Client: The target is a mannose-6-phosphate isomerase type II C-terminal domain-containing protein.

Target sequence: MTPFKRNIETFTVERPWGRFEQFTQNEVTTVKLHFIEPNKSLSLQYHNHRDELWHIVSGYPILTIGENKINAKPGDEFMIAKLEKHRIEAKDDVVQLLEISYDNNFDEEDIIRIEDKYGRA

Starting nanobody: QVQLVESGGGLVQAGGSLRLSCAASGRTFSLFLMGWFRQAPGKEREFVAAIRLRSGTTYYADSVKGRFTISRDNAKNTVYLQMNSLKPEDTAVYYCAASLISRDTLDESDFHYWGQGTQVTVSS

Computed backbone of the complex, before any changes:
């Protein structure tokens, strides 16, 4: 039984000039911005060693997280645990996805593809 | 993959108090938000209160603000609703709910896991 985890926190601060959103502070992370073309998707996948924060920068994608399919919109955030299967699929718009991976020893090869439209599984 | 189990409902006189509990089990790491909805007979289900699991930020429906307090115990994967100064109009089935989305607005459709419900009855 896994307790609620509270070691990753994002927040927004209002300022006279606008606002900022802070995703991490003094954490070892790898950050990627994904550009997913209309009607394209990432593989259905999971990772053994990292948790991920997903922030939808633009687009209206469909997310798979575990057994849930979720219609997302700009500003939505999701936390994806290690071993959790996940996928993001663009509909009619380009999707920009900000991905922050929390792992002291990030390994691009730490990926298990369950389904892949592009033959890489 | 997440199960929610409510407890603490019952019969109470107006002006009284009850504390509801909702225990979450399974893959709870991905949850951003837990909260409570309620449904009175013949009415649509309505939002009551919610808490962001990481920050502790709370949200309340106007009808319960000042009387109900939502809290969490992360070590036990449990959220509580302390209901004080209860009124007959608080009578309803109370449902625990949990969300995978961190989003600015709270809509019933943003909650992906639901408990079975617990009856709260406030007599005059």
């Amino acid at each position: 039984m896994t307790p609620f985890k509270r070691n990753i926190e994002t927040f927004t601060v209002e300022r006279p000039w606008g606002r900022f959103e802070q995703f991490t502070q003094n954490e070892v992370t790898t950050v990627k911005l994904h550009f997913i073309e209309p009607n394209k998707s990432l593989s259905l996948q999971y990772h053994n060693h990292r948790d991920e924060l997903w922030h939808i920068v633009s687009g209206y994608p469909i997310l798979t997280i575990g057994e849930n399919k979720i219609n997302a919109k700009p500003g939505d955030e999701f936390m994806i645990a290690k071993l959790e299967k996940h996928r993001i699929e663009a509909k009619d718009d380009v999707v920009q996805l900000l991905e922050i991976s929390y792992d002291n020893n990030f390994d691009e090869e730490d990926i298990i593809r369950i389904e892949d439209k592009y033959g890489r599984a | 993959q997440v199960q929610l189990v409510e407890s603490g409902g019952g019969l109470v006189q107006a002006g009284g108090s009850l504390r509801l509990s909702c225990a979450a089990s399974g893959r709870t790491f991905s949850l951003f938000l837990m909260g409570w909805f309620r449904q009175a007979p013949g009415k649509e289900r309505e939002f009551v209160a919610a808490i962001r699991l990481r920050s502790g930020t709370t949200y309340y429906a106007d009808s319960v603000k000042g009387r109900f307090t939502i809290s969490r115990d992360n070590a036990k994967n449990t959220v509580y609703l302390q209901m004080n100064s209860l009124k007959p109009e608080d009578t309803a089935v109370y449902y625990c709910a949990a969300s995978l989305i961190s989003r600015d607005t709270l809509d019933e459709s943003d909650f992906h896991y639901w408990g079975q419900g617990t009856q709260v009855t406030v007599s005059s």

Consultant: All structures and binding changes here come from computed predictions for each variant, not from measurements.

Client: Numbering each chain sequentially, what does L100K do in the binder's CDR3?

Consultant: It is predicted to weaken binding, so the starting design remains the baseline. L100 rests against target N68 and I70. Lysine instead reaches I65, hydrogen-bonds to its backbone and to N68, and forms a salt bridge with E84. These gains apparently cannot offset losing the I70 contact and the bond from binder S30 to target M79.

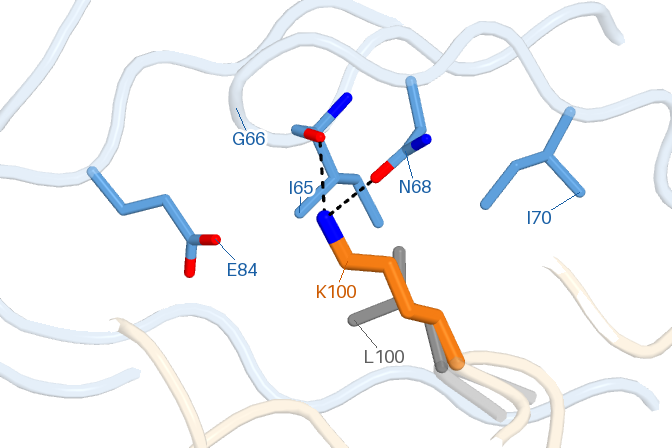
L100K, with the old side chain gray, the new one orange, and target I65, N68, I70 and E84 blue. These views use one predicted model apiece and draw its polar contacts as dashes; the text follows the consensus of the predictions, so the two can differ.

Client: What about S102N in the same loop?

Consultant: Predicted binding is improved, and this variant becomes the baseline. Serine already pairs backbone to backbone with target E77. Asparagine keeps that pairing and adds hydrogen bonds to T10 and E77, probably because its longer amide reaches partners that serine cannot.

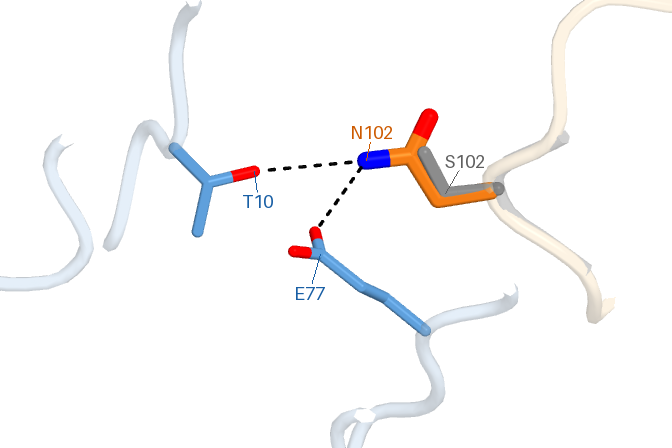
S102N beside target T10 and E77.

Client: And F32V, in CDR1?

Consultant: Predicted binding is essentially unchanged, and F32 stays. The ring lies against target E77, F78 and M79, whereas valine reaches only M79. The contacts do not explain why that loss is tolerated.

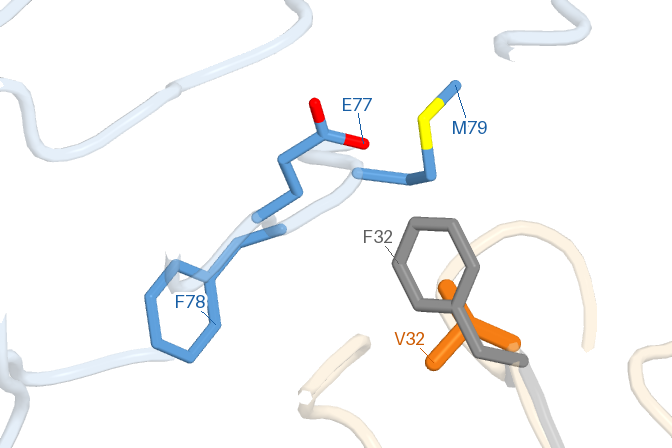
F32V with target E77, F78 and M79.

Client: How does R27Y, also in CDR1, fare?

Consultant: It is expected to make little difference and is not kept. In the baseline, R27 leans on target E84. Tyrosine keeps that contact, touches L83 and hydrogen-bonds to its backbone, with no evident net benefit.

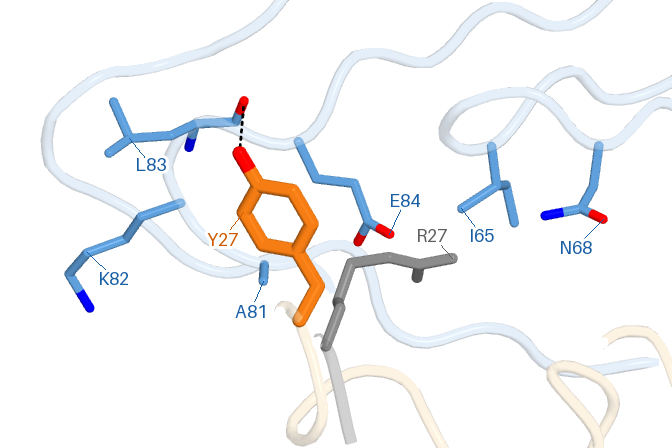
R27Y near target A81, K82, L83 and E84.

Client: What if S30L and L100I come together?

Consultant: The pair is predicted to destabilize the complex, so neither is retained. Leucine at 30 still touches target M79 but has no hydroxyl to bond with its backbone. Isoleucine at 100 keeps N68 and I70, while binder R54 and H112 lose touch with target E9 and I70, respectively. The missing hydrogen bond is a plausible cause, but the two replacements are not separated.

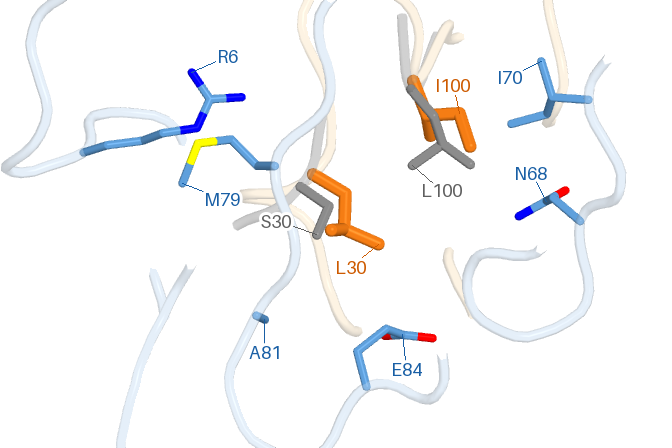
S30L and L100I among target N68, I70, M79 and A81.

Client: What happens with I101E in CDR3?

Consultant: Predicted binding is greatly reduced, and I101 stays. Isoleucine nestles among target I70, D76 and F78. The variant has no reliable predicted placement, so its contacts are unknown, but a negative charge probably sits poorly beside two hydrophobic residues and an aspartate.

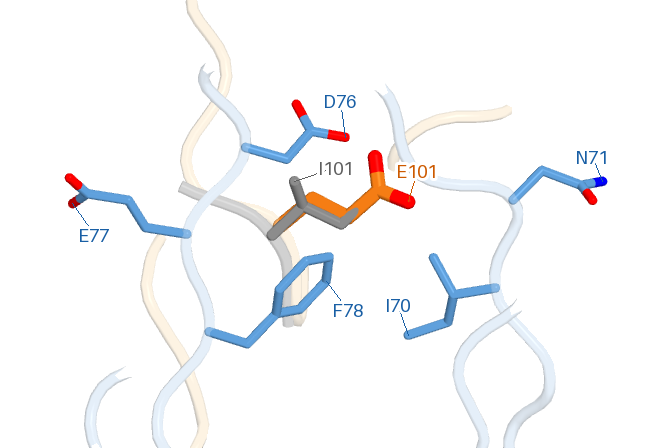
I101E superimposed on the baseline's pose, with target I70, D76 and F78.

Client: And I101F?

Consultant: It is expected to hurt badly too, leaving the baseline as it is. Again the binder cannot be placed with confidence. Hydrophobicity alone seems insufficient: the space beside target I70 and F78 may suit a compact branched side chain better than a large ring.

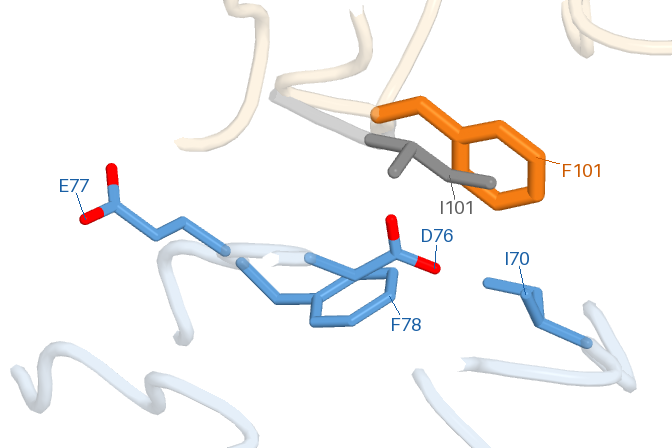
I101F beside target I70, D76, E77 and F78.

Client: What does R27I do?

Consultant: It is predicted to weaken binding sharply and is dropped. No dependable arrangement of the complex emerges. Arginine's contact with target E84 hardly explains so large an effect, and since tyrosine is tolerated here, losing the charge is unlikely to be the whole cause.

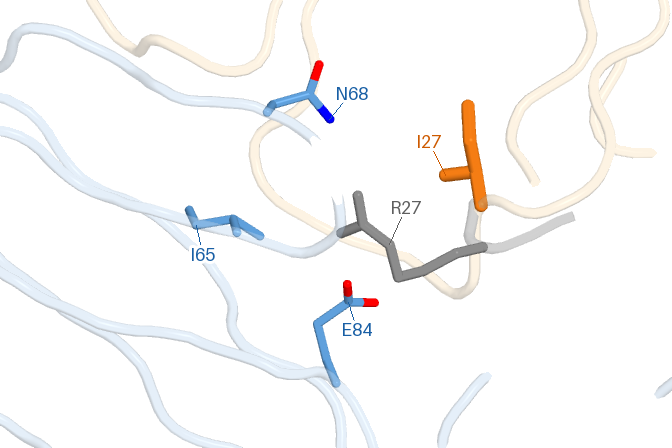
R27I overlaid on the baseline's pose, with target I65, N68 and E84.

Client: How about L100F?

Consultant: Predicted binding is reduced, so L100 remains. The ring keeps target N68 and I70 and adds I65 and F78, but binder H112 loses its contact with I70. The extra bulk may disturb neighboring packing; touching more residues need not mean a better fit.

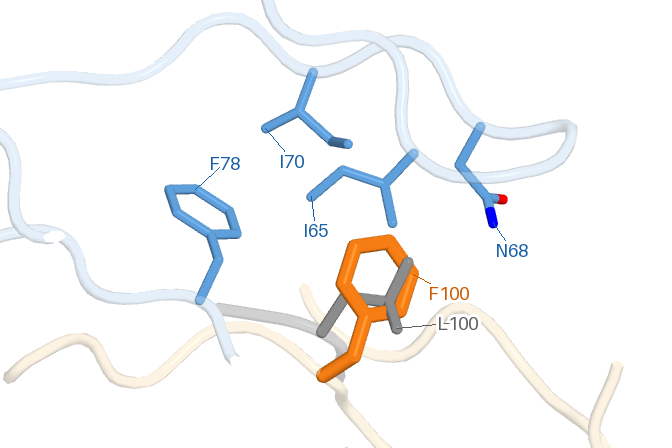
L100F among target I65, N68, I70 and F78.

Client: What about R27F together with F29S?

Consultant: This variant is predicted to strengthen binding, and both replacements join S102N in the baseline. F27 spreads across target A81, L83 and E84, where arginine meets only E84. Meanwhile, serine at 29 gives up the old ring's contacts with R6 and D51 and only grazes M79 and A81. Relocating the aromatic ring may seat CDR1 better against this target loop, though neither replacement can be credited alone.

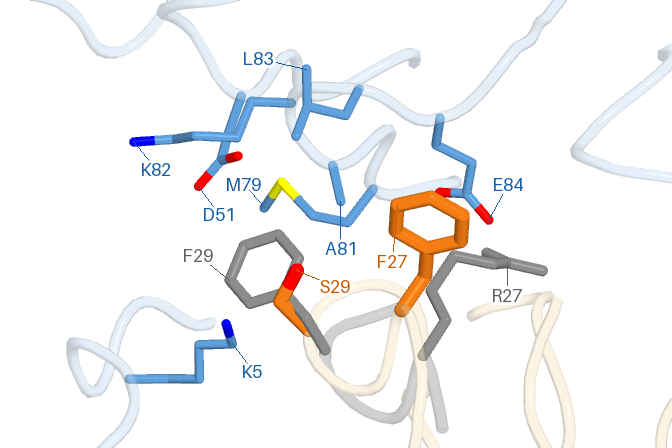
R27F and F29S with target D51, M79, A81, L83 and E84.

Client: From there, what does S29A do?

Consultant: Predicted binding stays about level, and S29 is kept. Both small residues merely brush target M79 and A81, suggesting that the hydroxyl matters little. Binder N102 also loses its hydrogen bond to target T10 at no clear cost.

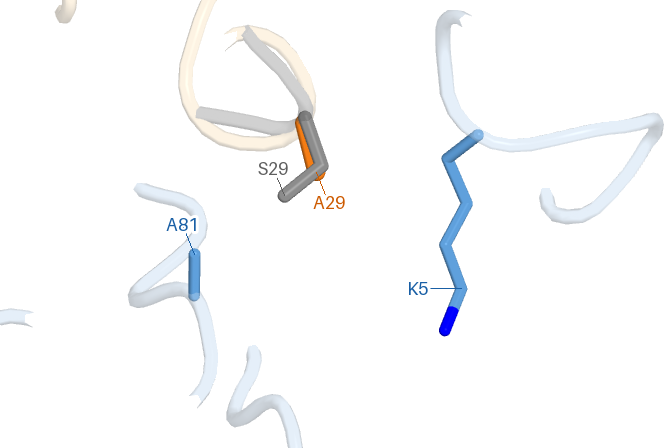
S29A near target K5 and A81.

Client: And F27R combined with N102S?

Consultant: That is predicted to destabilize the complex greatly, so F27 and N102 stay. Arginine gains a salt bridge to target E84 and a bond to the L83 backbone, but leaves A81, and binder S30 loses its hydrogen bond to E84. Serine at 102 keeps the backbone pairing but forfeits the side-chain bonds to T10 and E77. Either reversal could contribute, and the new salt bridge evidently does not compensate.

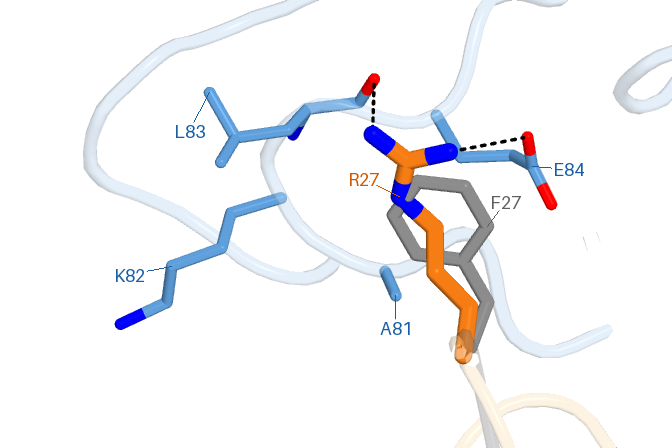
F27R beside target A81, K82, L83 and E84.

Client: How does I101V compare?

Consultant: It is expected to be roughly neutral, and the baseline keeps I101. Valine holds on to target D76 and F78 but loses I70, while binder T28 and N77 gain contacts with target F4. Set against glutamate and phenylalanine, this suggests a preference for compact, branched, nonpolar side chains.

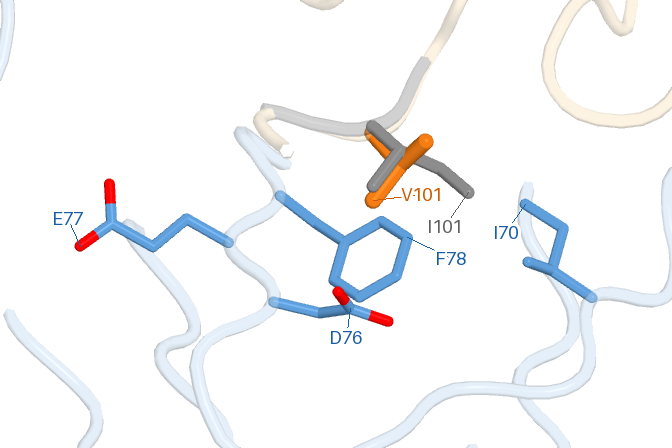
I101V with target I70, D76 and F78.

Client: What about S30P?

Consultant: It is expected to hurt and is not carried forward. Serine hydrogen-bonds to target E84 and the M79 backbone, whereas proline simply rests against M79. The binder shifts, and although its T28 and S29 pick up contacts, F27 comes away from A81, L83 and E84. Serine's bonds may therefore help position CDR1, though proline's rigidity could also matter.

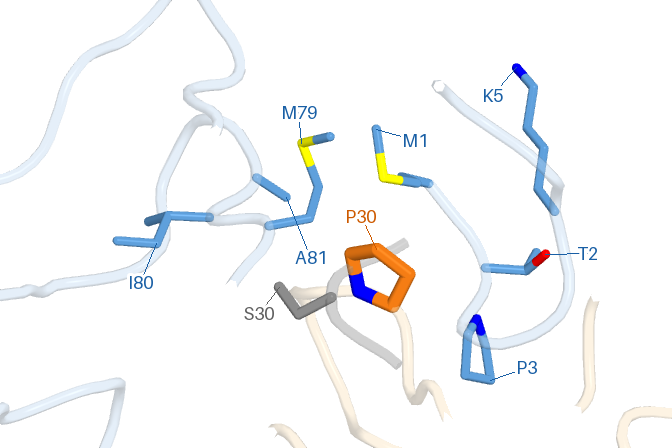
S30P near target K5, M79, I80 and A81.

Client: What does F32W do?

Consultant: It is predicted to stabilize the complex and enters the baseline. In the preceding design, F32 touches target F78 and M79. Tryptophan keeps both and extends to target L53 and E77, although binder R54 loses contact with target E9. The broader ring probably covers these strands more fully, even though shrinking to valine shows no clear penalty in the earlier baseline.

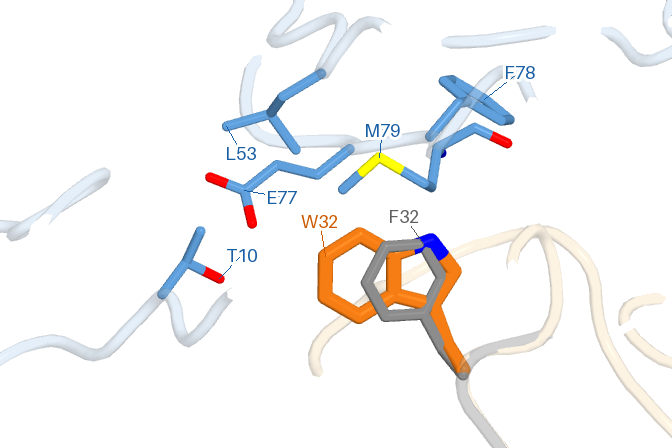
F32W against target L53, E77, F78 and M79.

Client: And L100P with I101V?

Consultant: Predicted binding is reduced, so the baseline holds. Leucine lies against target I65, N68 and I70, while proline only skims I70, E77 and F78, and valine again loses I70. Binder R103 and Y113 gain some packing, but R54 loses its bond to the target I8 backbone. Since I101V alone is about neutral in an earlier baseline, proline is the likelier cause.

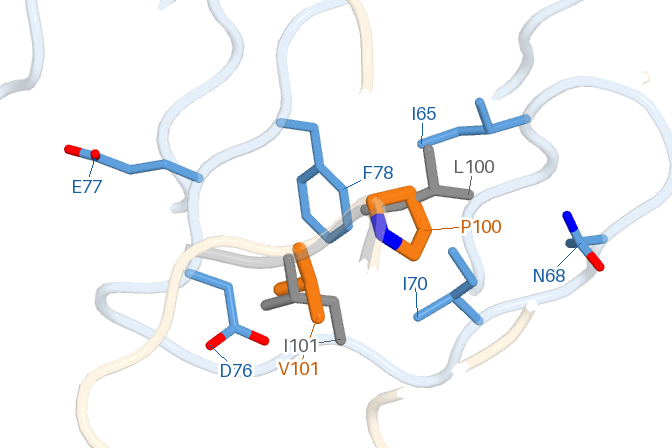
L100P and I101V among target I65, N68, I70, D76 and F78.

Client: Which design comes out best overall?

Consultant: The one carrying R27F, F29S, F32W and S102N. Its predicted binding is far better than the starting nanobody's, and its interface is modelled with confidence.

Final sequence: QVQLVESGGGLVQAGGSLRLSCAASGFTSSLWLMGWFRQAPGKEREFVAAIRLRSGTTYYADSVKGRFTISRDNAKNTVYLQMNSLKPEDTAVYYCAASLINRDTLDESDFHYWGQGTQVTVSS

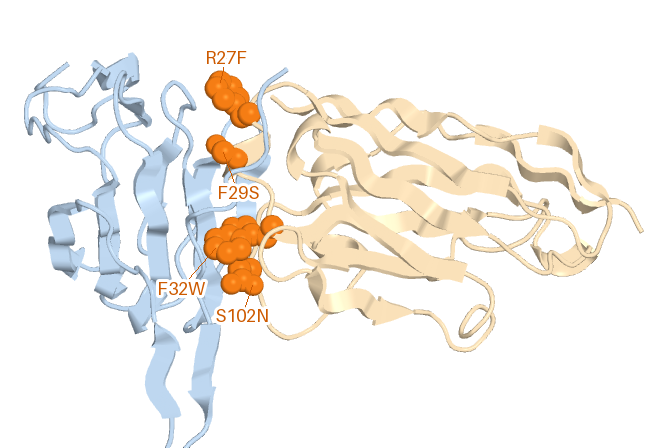
The whole final complex, with the target pale blue, the binder pale orange, and the side chains from R27F, F29S, F32W and S102N as orange spheres.

Client: What does this target want from a binder?

Consultant: The predictions favor close packing and hydrogen bonds along the target's D76 to I80 strand and the loop after it. In CDR1, that means tryptophan at 32 over target L53, F78 and M79, serine at 30 bonding to M79 and E84, and phenylalanine at 27 against A81, L83 and E84, paired with a small residue at 29.

In CDR3, they favor leucine at 100 against target I65, N68 and I70, isoleucine or valine at 101 beside F78, and asparagine at 102 bonding to E77. Binder R103 also forms a salt bridge with target D76, and binder M34, L53, N74 and N77 surround target F4, though no variant tests these positions.

The predictions argue against glutamate or phenylalanine at 101, isoleucine at 27, lysine, phenylalanine and probably proline at 100, and replacements that remove the hydrogen bonds at 30. They also caution against adding a salt bridge or extra bulk at the expense of existing contacts.